# Antibody Fv designs against the prevent-host-death protein

Target sequence: MKTEARPSFKSSELSRSSADVFAEASDHPVTVTRRDGENLTLMSEREDRARNELLEIAGQLIGAATMNDGNLTRFMTDHFPWMLAFSPQDQDECARDVLNAARASFSVGQSHLALSTLTSWRETAEAIAAGLGESPVEWLEDDEPVERP

Starting Fv (H: heavy, L: light, each numbered sequentially): VH: DVQLQESGPSLVKPSQTLSLTCSVTGDSLTQRYWSWIRKFPGNRLEYMGFVSSSGDTGYNPSLKSRISITRDTSKNQYYLDLNSVTTEDTATYYCANTSRGYWGQGTLVTVSA VL: DIVLTQSPATLSVTPGNSVSLSCRASQSIGVSLHWYQQKSHESPRLLIKYVTLRMSGIPSRFSGSGSGTDFTLSINSVETEDFGMYFCQQSYNYSYTFGGGTKLEIK

Folding the sequences together gives this model.
């Protein structure tokens, strides 16, 4: 959802040509200029929700960056339950990869790296789950990775 | 690009501590789990334990009274200490990240009087 | 403690034939089972994770199957480079137990 040159409409065009404005706004955000105020943005509810979801994930990942390893992995599995298909060590590897990709994405202002990394891990987890077939659920609550035999 | 290399003595006397170093290049200790595995004469493999990306450890219960795994993140090295060794600890010792399939070349340690 | 029992201990095969190697777990481990190859004087090489997922660069003649307690590594049309030791390993719990191994040798 990238707009290099966001389409712009005057506020009078909402009254006179509303179908054109709505058609454009349904595909991507548009700017509405006003004679007596700051410009406004018109977008679909779908676009607005997607932006809010990205911001929430970013905020959660920033919070996770200060956690120790066990807390980070539990935080990630709570939000991405498909990670439970992995071994405990692979869960930690996934959590670290996603966090690092998110930090890189925030530093350059692009979500692409974080989303690509997350998708790659999720697709691997789905392949594992597809191989389970009729197997019962085998995991238990909270097993610790520390030296506790 | 990631390489692991074991180093340490090849001969240790019974009752002493076996101490090994794994040097890691191409990756950071704080980004992965890092393990020690040994292979006995007769081709039996034993998982010994790990140090996590945060520095937490987990040990094989059969070894937990004798084993310690530590690390130095500034040198990008992690270590195995196995106390009170006997001739039954003679094995080839590997450092590894088993999640990604990275293994060192292995180092043979013989415990002999 | 999860014990992995591999059978047979030694398997002799003529190149070009297909083989199956067995690994049995002492309790259900779902699909938390992995396969390694180790040739003489080399480090273990991870072949397959989670029963069926071949690692990058592993030939398609290697495949895995099973779940729960019974697992199989299949090698279709064995090549001379395939001879060596094969180990299964579980990741269901933190002991990360290895099987005793199967030696694949030329007949």
């Amino acid at each position: 959802m990238k707009t290099e040159a966001r389409p712009s409409f005057k506020s009078s065009e909402l009254s006179r040509s509303s179908a054109d404005v709505f058609a454009e706004a349904s595909d991507h955000p548009v700017t509405v200029t006003r004679r007596d105020g700051e410009n406004l943005t018109l977008m679909s509810e779908r676009e607005d929700r997607a932006r809010n979801e990205l911001l929430e994930i970013a905020g959660q990942l920033i919070g996770a960056a200060t956690m120790n390893d066990g807390n980070l992995t539990r935080f990630m599995t709570d939000h991405f339950p498909w990670m439970l298909a992995f071994s405990p060590q692979d869960q930690d590897e996934c959590a670290r990869d996603v966090l690092n990709a998110a930090r890189a994405s925030f530093s350059v202002g692009q979500s692409h790296l974080a989303l690509s990394t997350l998708t790659s891990w999720r697709e691997t987890a789905e392949a594992i789950a597809a191989g389970l077939g009729e197997s019962p659920v085998e995991w238990l609550e909270d097993d610790e990775p520390v030296e506790r035999p | 690009d990631v390489q692991l290399q074991e180093s340490g003595p090849s001969l240790v006397k019974p009752s002493q501590t076996l101490s090994l170093t794994c040097s890691v290049t191409g990756d950071s200790l704080t980004q992965r789990y890092w393990s020690w595995i040994r292979k006995f004469p007769g081709n039996r493999l034993e998982y010994m334990g790990f140090v996590s990306s945060s520095g937490d450890t987990g040990y094989n219960p059969s070894l937990k009274s004798r084993i310690s795994i530590t690390r130095d993140t500034s040198k990008n090295q992690y270590y195995l200490d196995l106390n009170s060794v006997t001739t039954e600890d003679t094995a080839t010792y590997y450092c590894a990240n088993t999640s990604r399939g990275y293994w060192g070349q292995g180092t043979l340690v013989t415990v002999s009087a | 403690d999860i014990v992995l029992t591999q059978s047979p201990a030694t398997l002799s095969v003529t190149p070009g034939n297909s083989v199956s190697l067995s690994c049995r777990a002492s309790q259900s481990i779902g699909v938390s089972l992995h396969w390694y190859q180790q040739k003489s004087h080399e480090s273990p090489r991870l072949l397959i994770k989670y029963v069926t997922l071949r690692m990058s660069g592993i030939p398609s003649r290697f495949s895995g199957s099973g779940s729960g307690t019974d697992f199989t590594l299949s090698i279709n049309s064995v090549e001379t480079e395939d001879f060596g030791m094969y180990f299964c390993q579980q990741s269901y719990n933190y002991s990360y137990t290895f099987g005793g191994g199967t030696k694949l040798e030329i007949k």

All structures and binding outcomes here were predicted, not measured.

## Design 1: phenylalanine in place of H:Tyr33, tyrosine in place of H:Asn97, tryptophan in place of L:Leu53, leucine in place of L:Tyr96

H:Tyr33 lay against target Gln89 and hydrogen-bonded to Asp92 and, through backbone, Glu93. H:Asn97 also bonded to Glu93, while L:Leu53 touched Ile128 and L:Tyr96 touched Gln89. (Unprefixed residues are the target's.)

Predicted binding was greatly diminished relative to the starting Fv, which remained the working design. No reliable pose emerged. Lost hydrogen bonds may have contributed, but no substitution was isolated.

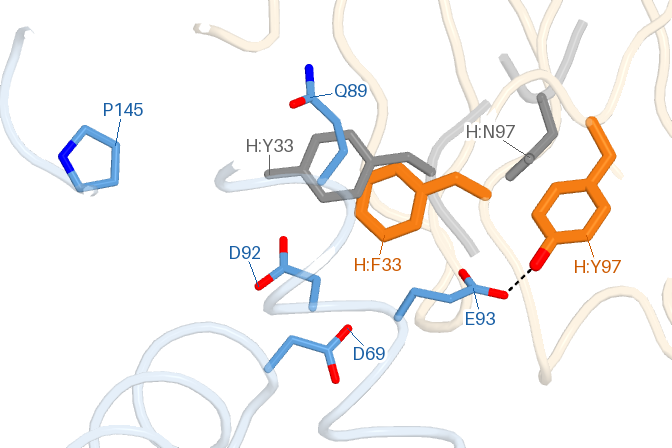
Phenylalanine in place of H:Tyr33 and tyrosine in place of H:Asn97, with Gln89, Asp92 and Glu93 (old side chains gray, new orange, target blue). Throughout, dashed lines are the polar contacts of just the one model drawn; the discussion ignores those that don't recur across predictions.

## Design 2: serine in place of H:Gln31, isoleucine in place of L:Gly30

H:Gln31 hydrogen-bonded to Asn100, and L:Gly30 had no lasting target contact.

Carrying both substitutions, the binder was predicted to bind far worse than the working design. Its placement was uncertain. Serine may have been too short to reach Asn100, or isoleucine may have strained the light-chain loop.

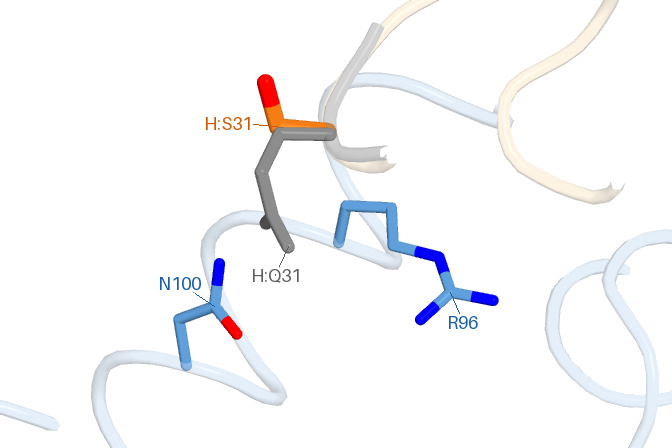
Serine in place of H:Gln31, overlaid on the earlier pose, with Arg96 and Asn100.

## Design 3: lysine in place of H:Thr57, arginine in place of L:Tyr96

H:Thr57 made no consistent contact, while L:Tyr96 rested against Gln89.

With these substitutions, computed binding was about the same, and the working design stood. In a shifted pose, H:Lys57 grazed Pro149, and L:Arg96 both touched and hydrogen-bonded to Gln89. The added bond brought no evident net gain.

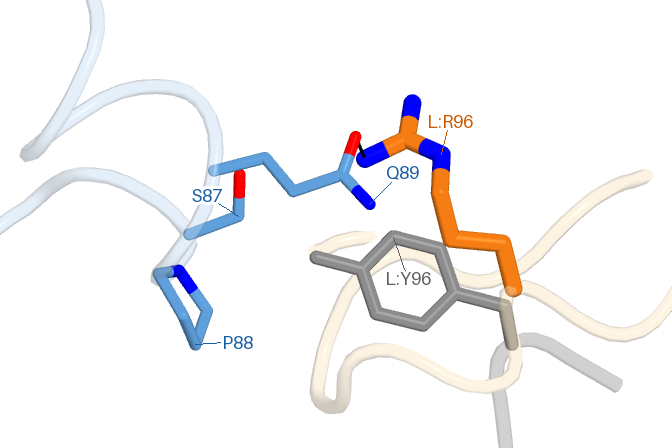
Arginine in place of L:Tyr96, with Ser87, Pro88 and Gln89.

## Design 4: methionine in place of H:Arg100

H:Arg100, in CDR-H3, formed salt bridges with Glu93 and Asp97.

Predicted binding after this substitution was reduced. No dependable pose was found. Methionine, being uncharged and a poor hydrogen-bonding partner, probably left these carboxylates unsatisfied.

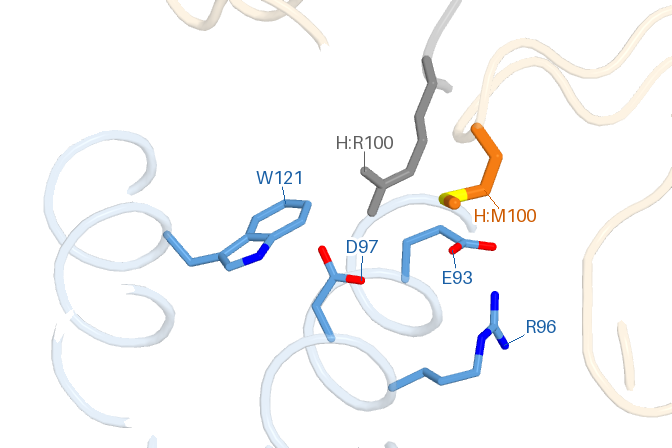
Methionine in place of H:Arg100, with Glu93, Arg96 and Asp97.

## Design 5: isoleucine in place of H:Ser35, arginine in place of L:Tyr96

H:Ser35 only brushed Gln89, the residue that L:Tyr96 leaned on.

The pair rendered the modelled binder much less sticky toward the target, with no clear pose. Because design 3 had tolerated L:Arg96, suspicion fell on the isoleucine, whose branched side chain may have crowded the space around Gln89.

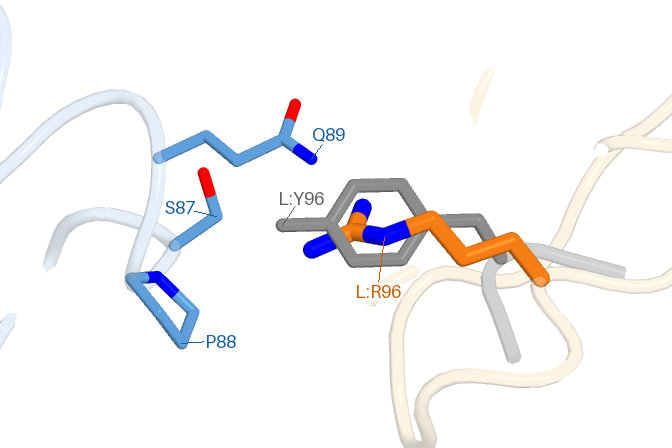
Arginine in place of L:Tyr96, overlaid on the earlier pose, with Pro88 and Gln89.

## Design 6: isoleucine in place of H:Tyr33, tyrosine in place of H:Phe50, tyrosine in place of L:Gly30, threonine in place of L:Leu53

H:Tyr33 engaged Gln89, Asp92 and Glu93, and H:Phe50 skimmed Gln89. L:Leu53 met Ile128, while L:Gly30 lacked a regular partner.

Our calculations indicated that this set strongly disfavored complex formation. The binder could not be placed reliably. As in design 1, both the H:Tyr33 hydroxyl and L:Leu53 were gone, so either loss could have mattered.

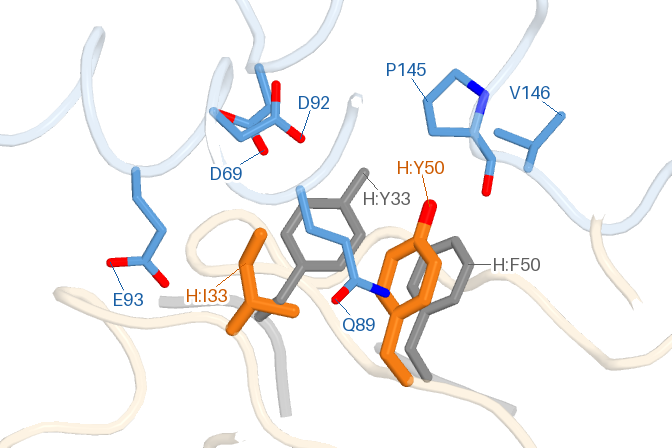
Isoleucine in place of H:Tyr33 and tyrosine in place of H:Phe50, overlaid on the earlier pose, with Gln89, Asp92 and Glu93.

## Design 7: glutamine in place of L:Ser32

L:Ser32, in CDR-L1, had no stable contact with the target.

Predicted binding was enhanced, and this became the working design. L:Gln32 hydrogen-bonded to the Ala85 backbone and lay against Ser87, its longer side chain apparently spanning a gap that serine could not. The pose also shifted, and H:Ser54 gained a backbone hydrogen bond with Asp69.

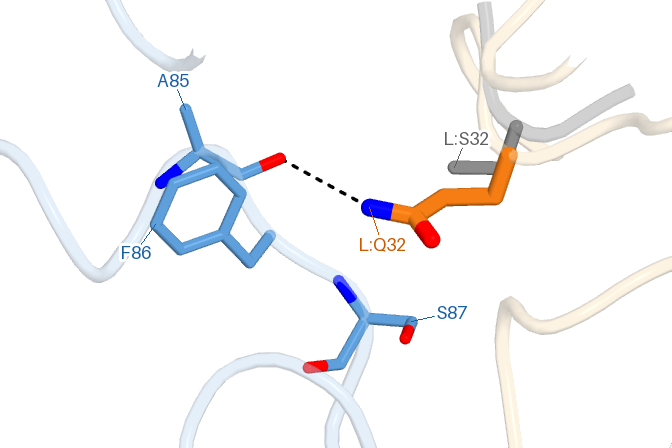
Glutamine in place of L:Ser32, with Ala85, Phe86 and Ser87.

## Design 8: aspartate in place of H:Ser53, lysine in place of H:Ser54, valine in place of H:Arg100, serine in place of L:Gln32

Both heavy-chain serines made backbone hydrogen bonds with Asp69. H:Arg100 paired with Glu93 and Asp97, and L:Gln32 contacted Ala85 and Ser87.

Carrying these substitutions, the binder was expected to bind far worse than the working design. No trustworthy pose resulted. Plausible costs included undoing design 7, making H:100 nonpolar and putting a negative charge near Asp69.

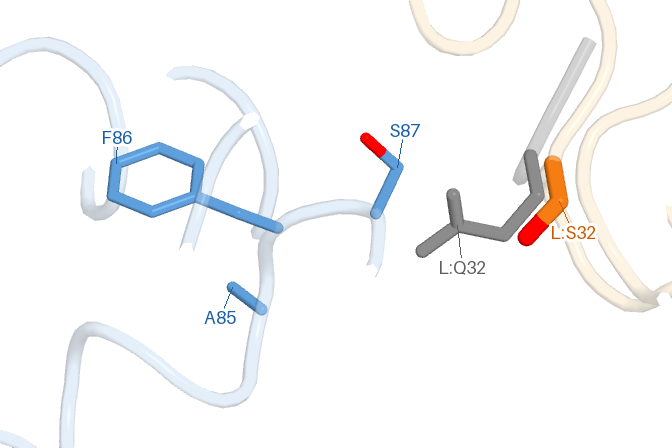
Serine in place of L:Gln32, overlaid on the earlier pose, with Ala85 and Ser87.

## Design 9: phenylalanine in place of H:Asp56, lysine in place of H:Asn97

H:Asp56 had no persistent contact, whereas H:Asn97 hydrogen-bonded to Glu93.

With both in place, predicted binding was far weaker than for the working design, and the pose was unresolved. Lysine could in principle have paired with Glu93, but it may have been too long for this site. The phenylalanine could equally have been responsible.

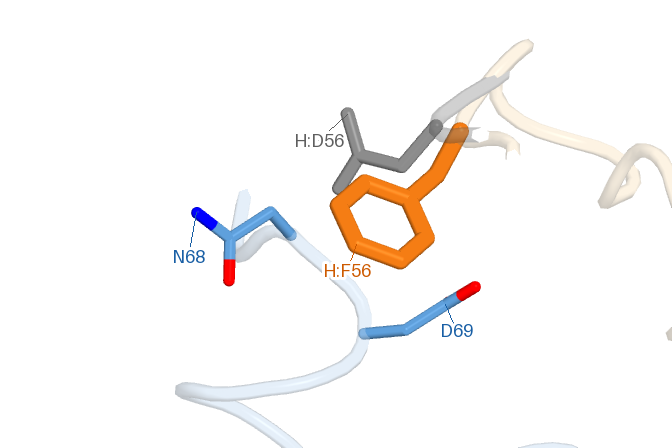
Phenylalanine in place of H:Asp56, overlaid on the earlier pose, with Asn68 and Asp69.

## Design 10: lysine in place of H:Arg32

H:Arg32 lay along Glu93 and formed salt bridges with it and Asp97.

Computed binding after the substitution was sharply reduced, with no credible pose. The charge was conserved, so in this background arginine's reach and broad guanidinium group may have mattered.

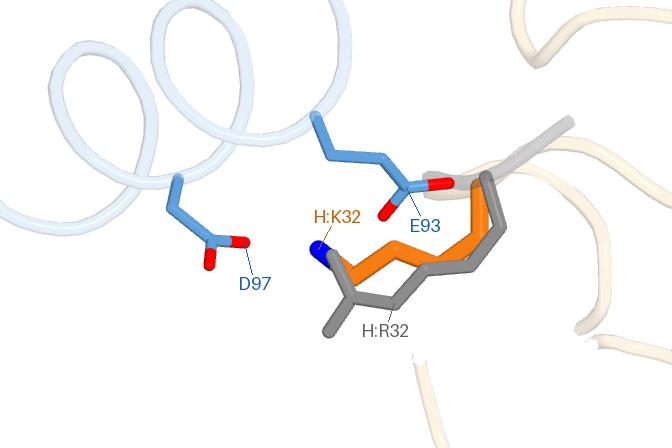
Lysine in place of H:Arg32, overlaid on the earlier pose, with Glu93 and Asp97.

## Design 11: arginine in place of H:Thr30

H:Thr30 made only glancing contact with Arg96.

The substitution left the modelled binder less sticky toward the target. H:Arg30 likewise just grazed Arg96, and the pose moved, perhaps through repulsion between the two arginines. H:Ser53 gained a hydrogen bond to Arg96, but H:Ser52 and H:Ser54 lost theirs to Asp69, and L:Leu53 lost contact with Ala127.

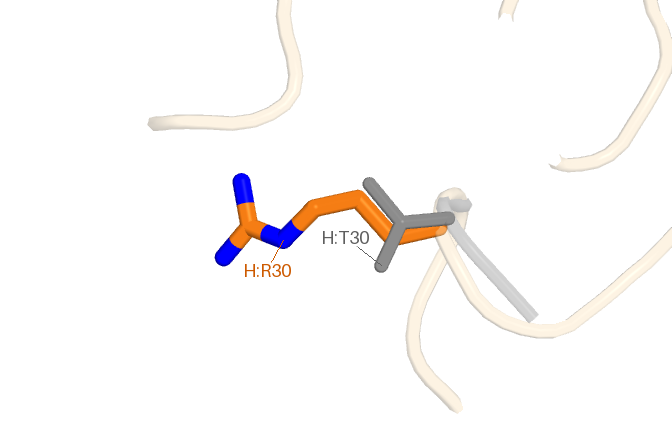
Arginine in place of H:Thr30, with the old binder overlaid on the new pose and no target residue near enough to draw.

## Design 12: leucine in place of H:Ser53, lysine in place of L:Thr52

H:Ser53 had a backbone hydrogen bond with Asp69, and L:Thr52 lightly touched Gly131.

Our calculations indicated that the pair favored complex formation, making this the working design. H:Leu53 settled against Asp92, Glu93 and Arg96, probably covering the aliphatic parts of these charged helix residues. L:Lys52 lay against Gly131 and hydrogen-bonded to its backbone. Either could have supplied the gain.

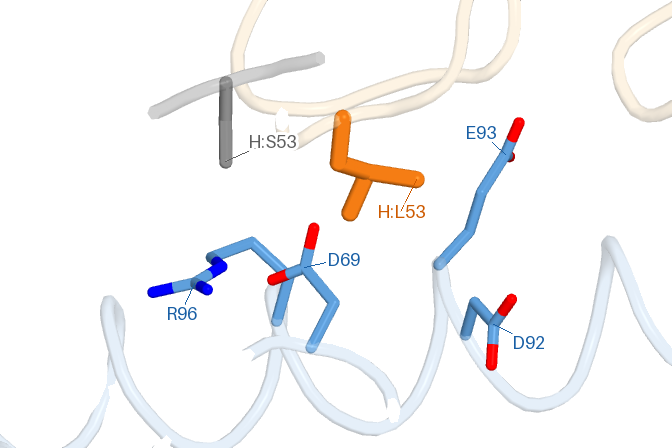
Leucine in place of H:Ser53, with Asp69, Asp92, Glu93 and Arg96.

## Design 13: serine in place of H:Gly58, isoleucine in place of L:Gly30, asparagine in place of L:Lys52, leucine in place of L:Tyr92

Neither glycine contacted the target consistently. L:Lys52 bonded to Gly131, and L:Tyr92 brushed Pro88.

Predicted binding was greatly diminished, and no convincing pose emerged. Asparagine may have fallen short of Gly131. L:Gly30 had also been replaced in designs 2 and 6, hinting that its loop needed glycine's flexibility.

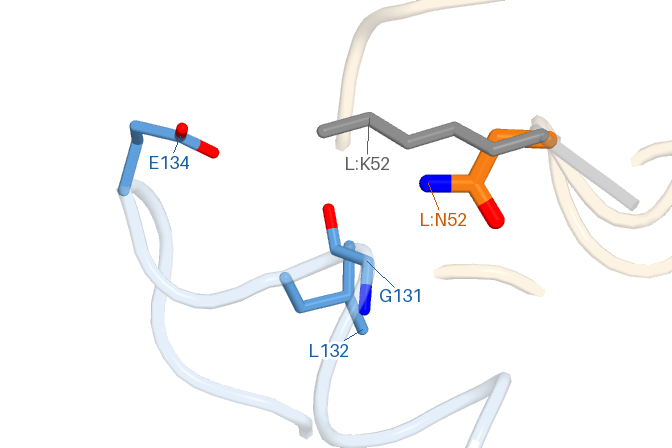
Asparagine in place of L:Lys52, overlaid on the earlier pose, with Gly131, Leu132 and Glu134.

## Design 14: lysine in place of H:Arg32, asparagine in place of H:Arg100, aspartate in place of L:Ser95, leucine in place of L:Tyr96

Both arginines formed salt bridges with Asp97, and H:Arg32 also touched Glu93. L:Ser95 had no regular contact, while L:Tyr96 rested on Gln89.

Carrying all four, the binder was predicted to bind better and became the working design. The pose shifted and the Asp97 salt bridges disappeared. H:Lys32 stayed against Glu93, to which H:Asn100 now hydrogen-bonded. L:Asp95 found no partner, and L:Leu96 only skimmed Gln89. These contacts did not explain the gain, though the contrast with design 10 suggested that lysine's effect depended on its surroundings.

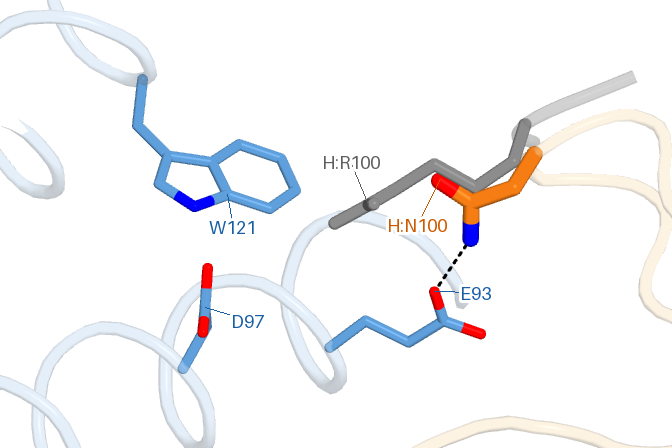
Asparagine in place of H:Arg100, with Glu93, Asp97 and Trp121.

## Design 15: arginine in place of H:Lys32, asparagine in place of L:Gln32

H:Lys32 lay against Glu93. L:Gln32 touched Ser87 and hydrogen-bonded to the backbones of Ala85 and Ser87.

With these substitutions, computed binding was about the same, and the working design was kept. In a shifted pose, H:Arg32 regained salt bridges with Glu93 and Asp97, and L:Tyr50 gained contact with Ser87. The shorter L:Asn32 lost the backbone bonds and merely brushed Phe86 and Ser87. Gains and losses may have cancelled.

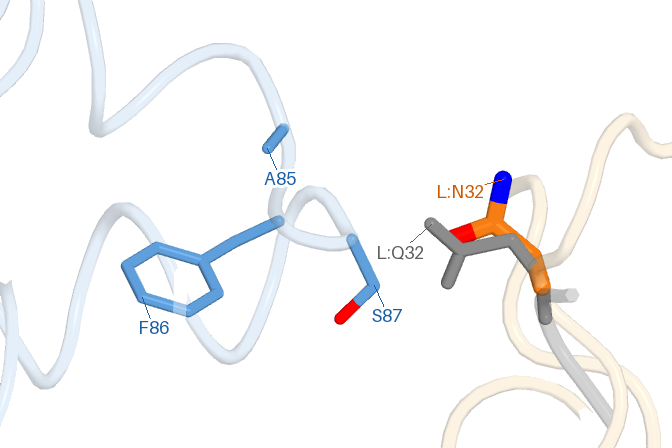
Asparagine in place of L:Gln32, with Ala85, Phe86 and Ser87.

## The final design

Design 14, which retained the substitutions from designs 7 and 12, was the best overall. It was predicted to bind far better than the starting Fv, with moderate confidence in the interface.

Final sequence: VH: DVQLQESGPSLVKPSQTLSLTCSVTGDSLTQKYWSWIRKFPGNRLEYMGFVSLSGDTGYNPSLKSRISITRDTSKNQYYLDLNSVTTEDTATYYCANTSNGYWGQGTLVTVSA VL: DIVLTQSPATLSVTPGNSVSLSCRASQSIGVQLHWYQQKSHESPRLLIKYVKLRMSGIPSRFSGSGSGTDFTLSINSVETEDFGMYFCQQSYNYDLTFGGGTKLEIK

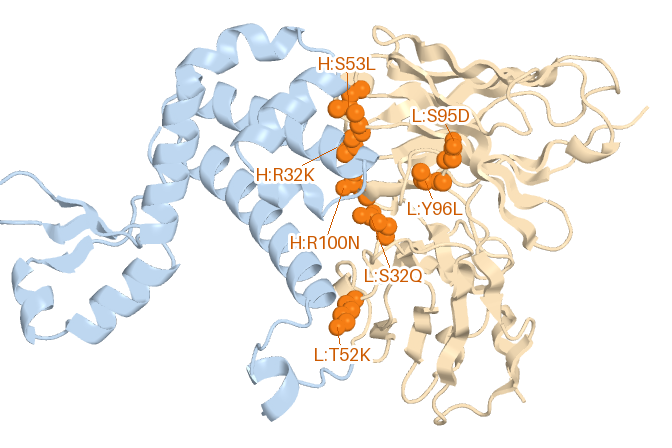
The final complex, with the target pale blue, the binder pale orange and side chains differing from the start as orange spheres.

## What the target asked of a binder

The predictions favored hydrogen-bonding side chains along the acidic helix from Gln89 to Glu93. H:Tyr33 and L:Tyr94 bonded to Asp92, H:Asn97 and H:Asn100 to Glu93, and H:Tyr47 to Gln89. Asp90 took a salt bridge from L:Lys49 and hydrogen bonds from H:Ser99 and L:Tyr50. Nearby, H:Gln31 reached Asn100, and the serines at H:52 and H:54 held Asp69.

The clearest single predicted gain came from glutamine at L:32, long enough to reach the backbone around Ala85. Leucine at H:53 and lysine at L:52 were favored as a pair, the lysine ultimately forming a salt bridge with Glu134. Nonpolar contact came from L:Tyr50 on Phe86 and Ile128, L:Leu53 on Ala127 and Ile128, and L:Val31 on Leu132.

The predictions argued against arginine at H:30, nonpolar residues at H:100 and probably bulk at H:35. Lysine at H:32 was disfavored alone but accepted in design 14, where salt bridges to Asp97 were dispensable. Designs replacing H:Tyr33, H:Asn97, L:Gly30 or L:Leu53 all fared badly, though always with other substitutions present, so keeping those residues was the cautious choice.